User: The target is bacterial 1-deoxy-D-xylulose-5-phosphate synthase.

Target sequence: MLKYIELKSGQNDQGPAWIARVKLSKSGRTVYFNGKALKRADGKGISANYFDLETGEEYWVSGVKKNAQDRHWAGAGIVWIESGVVAEYLKIIGADKIDECLLKVIADLPETEVEKFRNLENTRLA

Starting binder: GPLNRRELRFVRRRIELIRVMSRLYREARAAGDEAEARTIRESLRRLLRSASELAQELIRAGKDSRELRELRRLIEEAARL

In silico complex, binder last:
């Protein structure tokens, strides 16, 4: 599944961001990305909707927008996109090439090992 | 100055995770599950780094609160595990 992921912790809305293929838990409430398990935060906060189960770092995770304006709030900075999802992304936004002022193509990120998070996922967290 | 609502959520998140991971670590040790204890300790080290970075950022911004002081105390205690 294709997602937009942006680090919010300590970044004043200028944090690193990615467009990448992710795995979801059966319930859909955990996103596995780049060696991380991001759990959906309760309470529907508008500053971040997910947090890293290992570090507590806050993230914004959304679907990819057709208007290519994925940055949360008025944030800026290069968005990294996995090479293996570029064709799908371009189809979504209706473009024929990556805008290199906004996106940098990177090698596909390693698969996330889901099993390593079983204990943290089984513990009730707020 | 006090923590704003966003900062308070971030600090409380770290407090909760440190308490949970410390408990899981002690449970794994008590069960003799050395591999699980080692895995949890590695995760705890990453958490403490994140928590320390947040605490330092808030201190540099002139913040002080009961929650921030508790977070700093928990970081020190958990670092000894």
């Amino acid at each position: 599944m294709l997602k937009y992921i942006e680090l919010k912790s300590g970044q004043n809305d200028q944090g690193p961001a990615w467009i990448a293929r992710v795995k979801l838990s059966k319930s859909g409430r955990t996103v596995y990305f780049n060696g991380k398990a991001l759990k959906r935060a309760d309470g529907k906060g508008i500053s971040a909707n997910y947090f890293d189960l290992e570090t507590g770092e806050e993230y914004w995770v959304s679907g990819v927008k057709k208007n290519a304006q994925d940055r949360h709030w008025a944030g800026a900075g290069i968005v990294w996109i996995e090479s293996g999802v570029v064709a799908e992304y371009l189809k979504i936004i209706g473009a024929d090439k990556i805008d290199e002022c906004l996106l940098k193509v990177i090698a596909d990120l390693p698969e996330t090992e889901v099993e390593k998070f079983r204990n943290l996922e089984n513990t009730r967290l707020a | 100055g006090p923590l704003n609502r966003r900062e308070l959520r971030f600090v409380r998140r770290r407090i909760e995770l440190i308490r949970v991971m410390s408990r899981l670590y002690r449970e794994a040790r008590a069960a003799g599950d050395e591999a699980e204890a080692r895995t949890i300790r590695e995760s705890l080290r990453r958490l403490l780094r994140s928590a320390s970075e947040l605490a330092q950022e808030l201190i540099r911004a002139g913040k002080d609160s009961r929650e921030l002081r508790e977070l700093r105390r928990l970081i020190e205690e958990a670092a000894r595990l």

Reply: All structures and effects on binding here are computed estimates, with no experimental test behind them.

User: What do R13→V, L17→M and M21→V do together in the binder's first helix?

Reply: The starting binder has no reliable placement on the target, so the old residues have no assignable partners. This variant is inferior by the score. Its placement is also uncertain, leaving no contacts to explain the result.

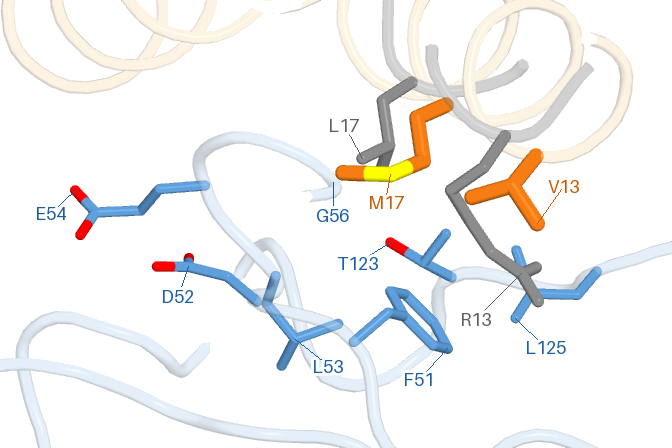
L17→M and R13→V near target F51, L53 and L125, with old side chains gray, new ones orange and target residues blue. These views use one predicted model apiece and draw its polar contacts as dashes; the text follows the consensus of the predictions, so the two can differ.

User: What about R9→V, R13→G and R14→Y, which remove three arginines from that helix?

Reply: The set is predicted to destabilize the complex, and no dependable pose emerges. Lost positive charge or glycine's flexibility could contribute, but the edits cannot be separated.

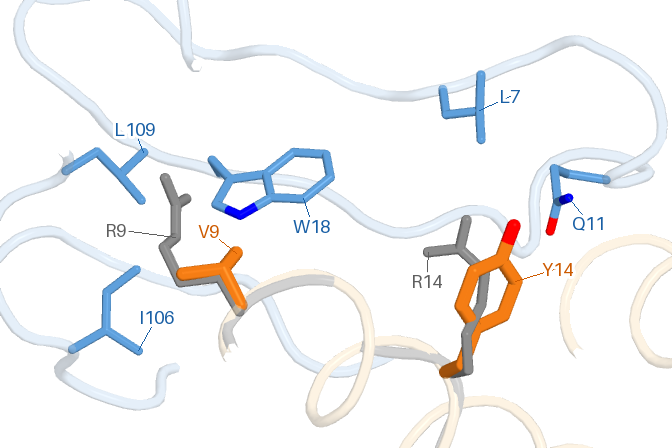
R14→Y and R9→V near target L7, Q11 and W18, with the old binder laid onto the new pose.

User: Suppose tyrosines go in, with F10→Y and M21→Y in the first helix and L47→Y in the second.

Reply: By the score, that is inferior to the start. The model cannot place these aromatic rings with any certainty, so the cause is unclear.

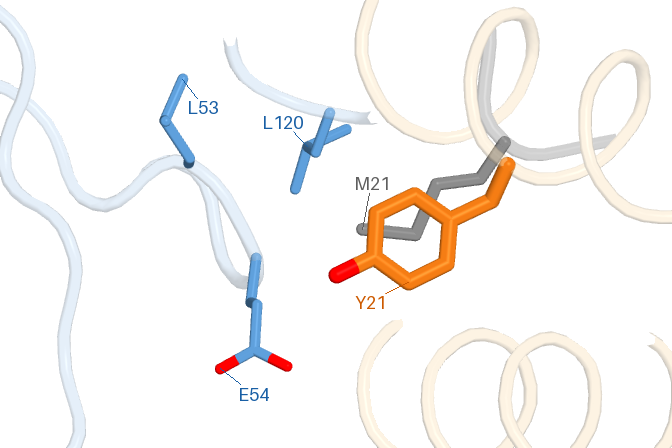
M21→Y beside target L53, E54 and L120.

User: How does L24→H fare, putting a polar ring in the first helix?

Reply: It is predicted to destabilize the complex. Neither the leucine nor the histidine has trustworthy contacts that would show why.

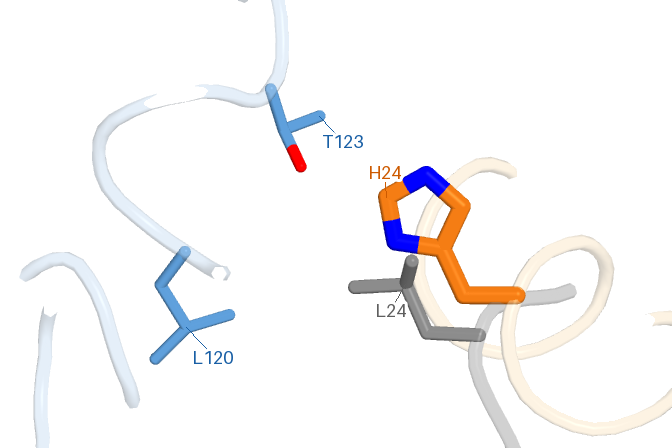
L24→H beside target L120 and T123.

User: And L17→W, a larger hydrophobic residue in the same helix?

Reply: Tryptophan is inferior to leucine by the score. The added surface still leaves the binder without a well-defined position.

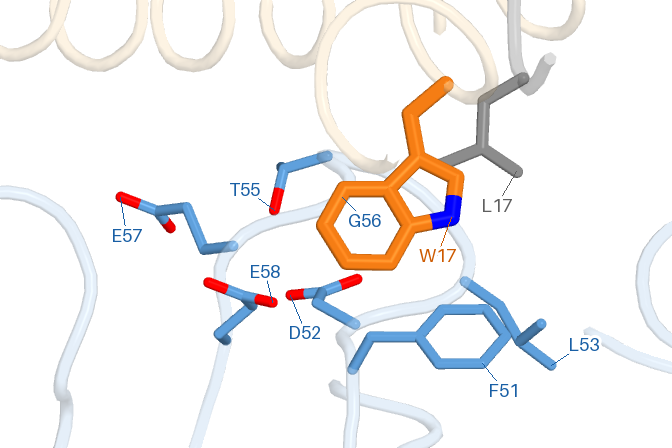
L17→W near target F51, L53 and G56.

User: What does S50→K do in the second helix?

Reply: Trading the small hydroxyl side chain for a long, positive one is expected to destabilize the complex. The docking remains unresolved, and the starting binder is still the parent sequence.

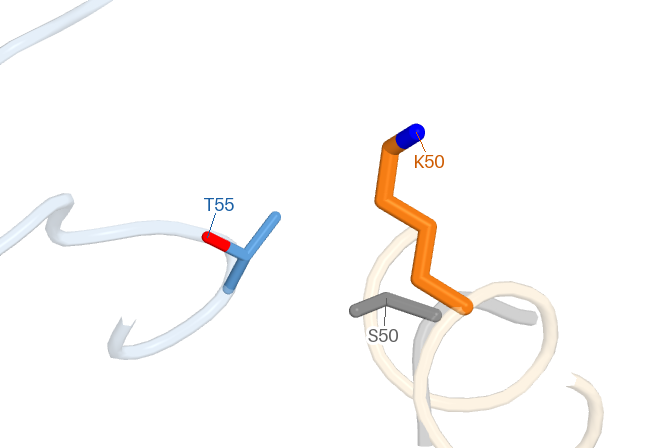
S50→K near target T55, with the old binder superimposed on the new pose.

User: What happens with L47→G, which removes a side chain from the second helix?

Reply: The leucine has no established partner. This edit is predicted to stabilize the complex greatly, and the variant becomes the parent sequence. The binder now takes a defined position, with its G47 just grazing target E54 and T55. Glycine usually costs helix stability, so the likely benefit is room: a bulky residue here may hold the helix off this target loop. That would also fit the earlier variant containing L47→Y.

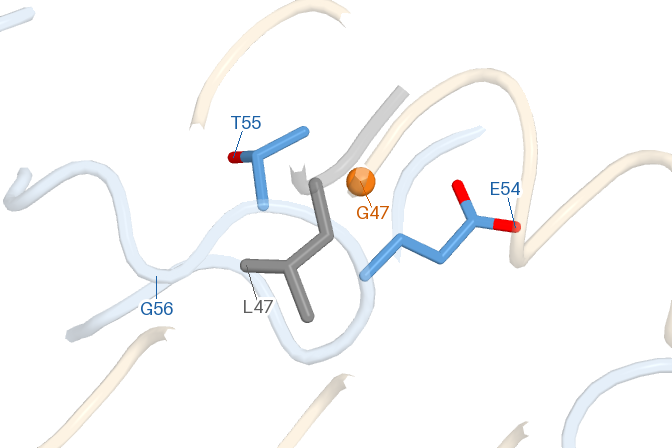
L47→G beside target E54, T55 and G56.

User: On that background, what about M21→H, L24→H and I40→A?

Reply: In the binder's first helix, M21 rests against target E54 and L120, and L24 against target N119. Binder I40, in the second helix, has no consistent target contact. The variant is superior by the score, so all three edits join the parent sequence.

Binder H21 keeps the methionine's packing and adds a hydrogen bond to the backbone of target E54. Binder H24 lies against target N119, L120 and T123, hydrogen bonding to T123. Elsewhere, binder R13 meets target G56 and binder S50 hydrogen bonds to target E57, although binder E53 brings a like charge near that glutamate.

Histidine plausibly suits this partly polar patch because its ring can both pack and hydrogen bond, but no single edit can take the credit. L24→H alone was inferior earlier, so its effect may depend on its surroundings.

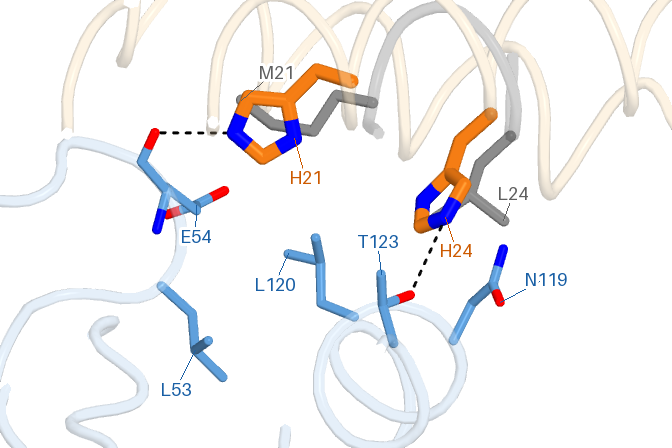
L24→H and M21→H among target E54, N119, L120 and T123.

User: How do R13→K, R14→G and R23→K fare in the first helix?

Reply: Binder R13 lies against target F51 and G56, R14 hydrogen bonds to the target backbone at T55 and G56, and R23 brushes target T123. The variant is far inferior by the score and loses its defined placement. Glycine cannot replace arginine's side-chain hydrogen bonds and may loosen the helix, though either lysine could also contribute.

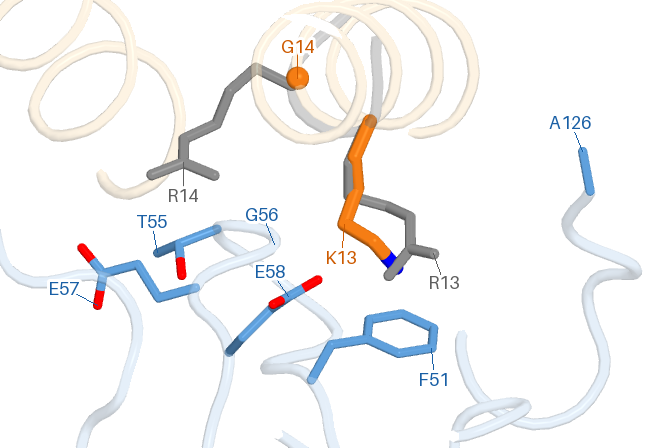
R13→K and R14→G near target F51, T55 and G56, with the variant laid onto the earlier pose.

User: What about R13→E, R14→E and H21→W?

Reply: The two arginines contact the target's F51 to G56 stretch, while binder H21 touches target E54 and L120. A large destabilization of the complex is predicted, with no reliable pose. The glutamates may be repelled by this acidic stretch, and tryptophan may be too large for the histidine's space.

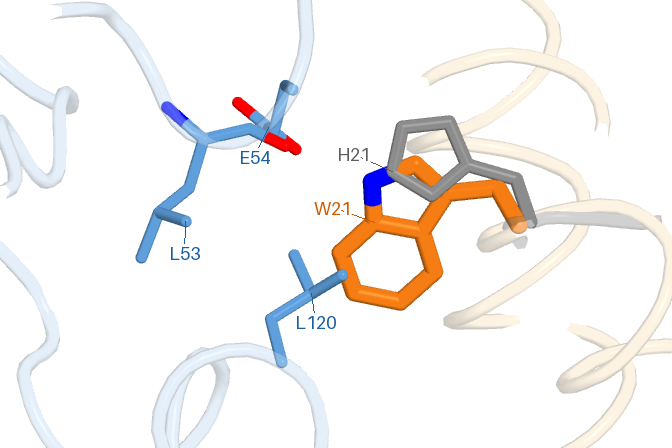
H21→W near target L53, E54 and L120, with the variant overlaid on the earlier pose.

User: And R46→L alone, in the second helix?

Reply: Binder R46 forms a salt bridge with target E54 while sitting near the like charge of target K116. Leucine is predicted to destabilize the complex severely, and the binder's position becomes uncertain. A purely hydrophobic side chain is probably a poor neighbor for these charged groups.

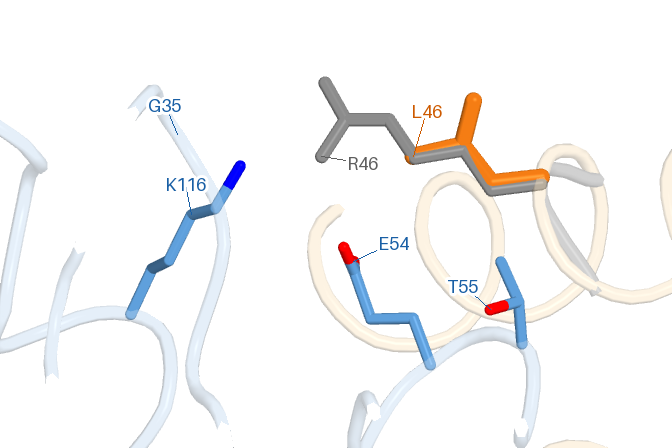
R46→L near target E54 and K116, with the variant placed on the earlier pose.

User: What does the charge reversal E57→R do in the binder's second helix?

Reply: The binder's own E57 has no lasting contact with the target. The variant is about level by the score and is not carried forward. The arginine only skims target G10, probably too lightly to matter.

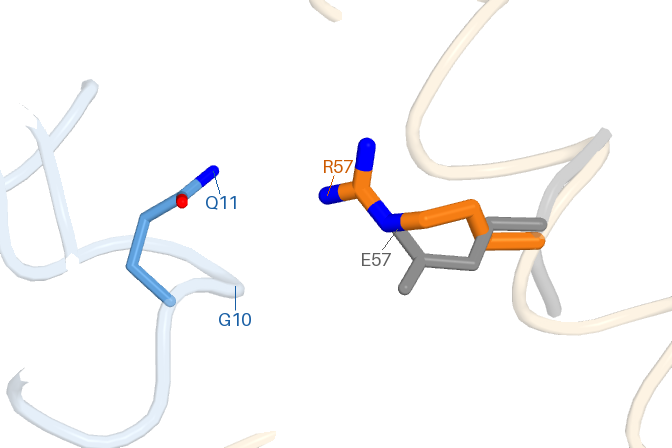
Binder E57→R near target G10 and Q11.

User: How about E36→G, earlier in that helix?

Reply: Binder E36 leans on target N119 and hydrogen bonds to it. Predicted stability is essentially unchanged, and the parent sequence stays. Glycine makes no steady contact, suggesting that this hydrogen bond adds little, perhaps because water can replace it.

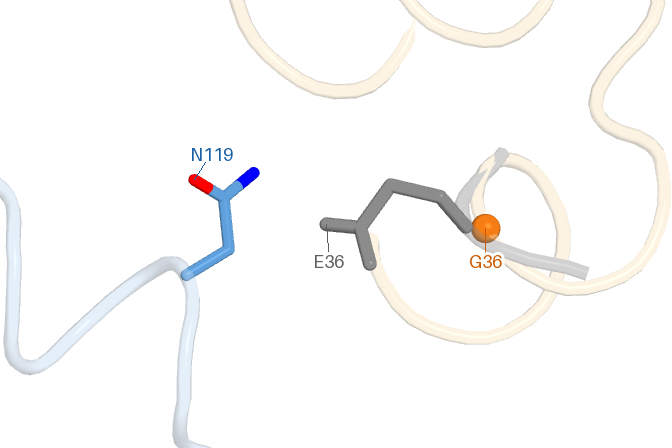
E36→G beside target N119.

User: What follows from S43→D, also in the second helix?

Reply: Binder S43 sits against target E54 and hydrogen bonds to it. By the score, aspartate is far inferior, and the binder can no longer be placed reliably. The likely reason is that a small hydrogen bond donor becomes a negative charge right beside the target's carboxylate.

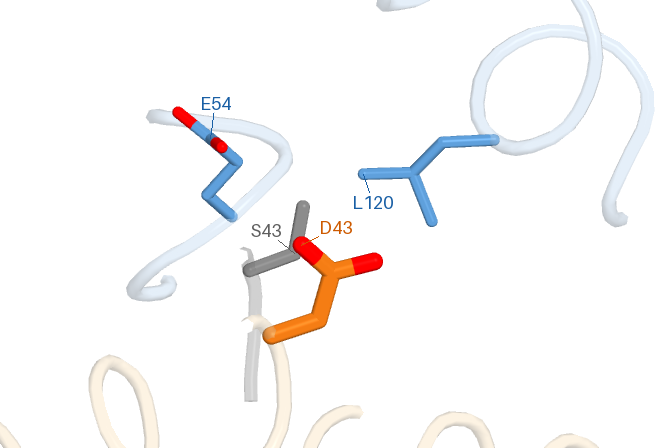
S43→D near target E54 and L120.

User: Back at binder position 46, what does R46→E do?

Reply: It replaces the arginine that pairs with target E54 near target K116. The variant comes out about even by the score, so the parent sequence keeps arginine. The new glutamate packs against target E54, while target E57 gains a salt bridge from binder R49 and packing from binder S50. The original salt bridge therefore looks replaceable. These new contacts may compensate, and glutamate may suit the charged surroundings better than leucine does.

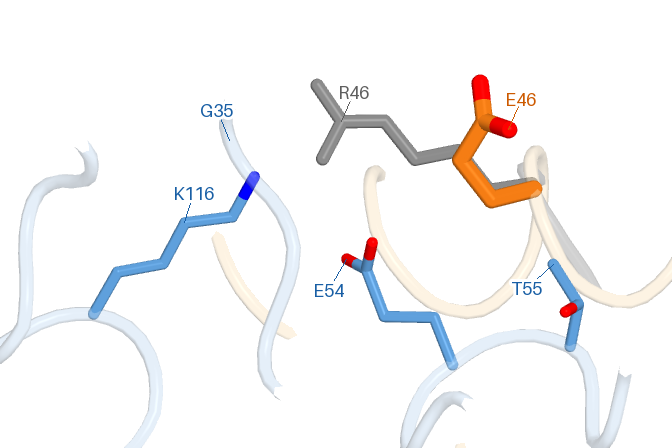
R46→E near target E54, T55 and K116.

User: And E36→S?

Reply: This again removes the binder glutamate that bonds to target N119. It is predicted to be roughly neutral and is not adopted. Serine, like glycine, has no persistent target partner, which supports the idea that this contact is dispensable.

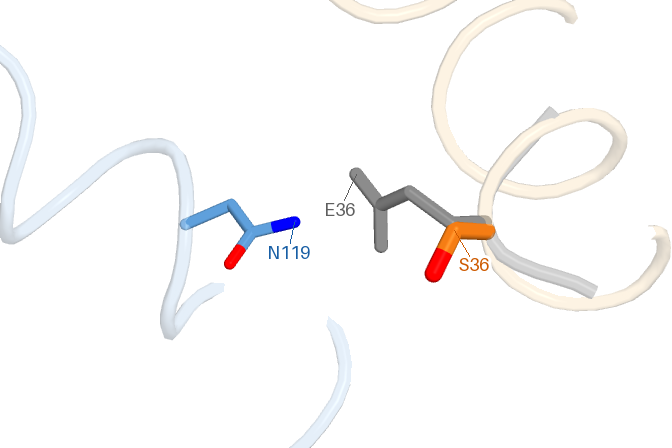
E36→S beside target N119.

User: What about R6→K, near the start of the first helix?

Reply: Binder R6 hydrogen bonds to the backbone of target K8. The score hardly distinguishes the variant from the parent sequence, which stays as it is. Lysine keeps the charge but loses the contact, so that bond probably contributes little.

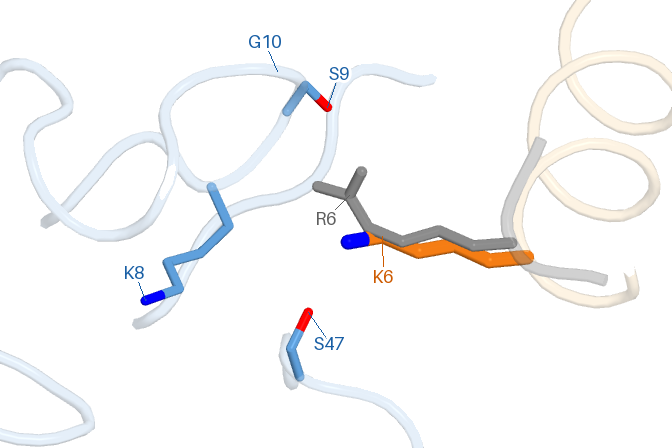
R6→K near target K8, S9 and G10.

User: How do R13→E, L17→V and R46→L behave together?

Reply: Binder R13 rests on target F51 and G56, L17 nestles against target L53 and L125, and R46 pairs with target E54. The combination is predicted to destabilize the complex sharply, leaving no credible pose. R46→L causes a large loss by itself, so any cost from the charge reversal or the shorter valine is unresolved.

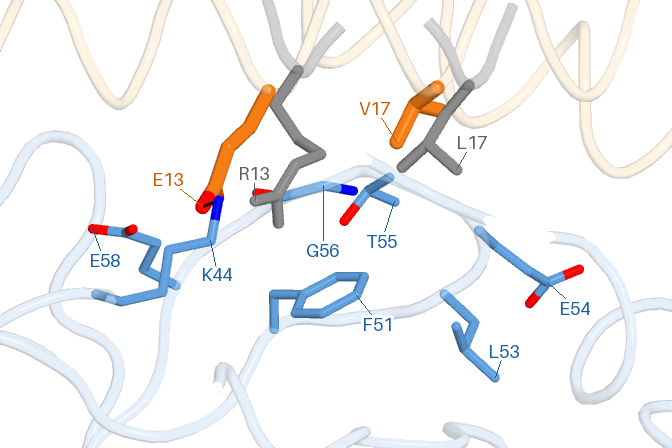
L17→V and R13→E near target F51, L53 and G56.

User: Which design is best overall?

Reply: It carries M21→H, L24→H, I40→A and L47→G. It is far superior to the start by the score, and its interface is confidently modeled.

Final binder: GPLNRRELRFVRRRIELIRVHSRHYREARAAGDEAEARTARESLRRGLRSASELAQELIRAGKDSRELRELRRLIEEAARL

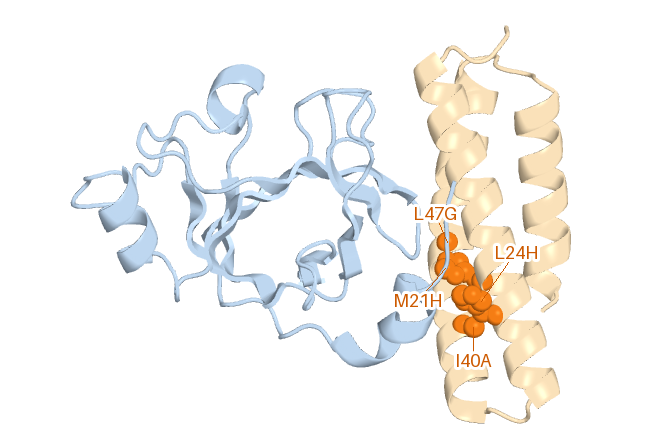
The whole final complex, with the target pale blue, the binder pale orange and side chains that differ from the start as orange spheres.

User: What does this target want from a binder?

Reply: The predictions favor a close fit around the target's acidic loop at E54 and T55. The clearest evidence is on the binder's second helix: glycine at 47 to leave room, a small hydrogen bond donor at 43, and a charged residue at 46, where arginine and glutamate both serve.

On the first helix, they favor histidines at 21 and 24 for packing and hydrogen bonding, arginines at 13 and 14 along the loop, and leucine at 17 against target L53 and L125, although these preferences rest mostly on grouped edits. Binder positions 6, 36 and 57 tolerate the substitutions tried.

The predictions argue against bulk at binder position 47, a negative charge at 43 and leucine at 46, and, less certainly, against replacing the arginines at 13 and 14.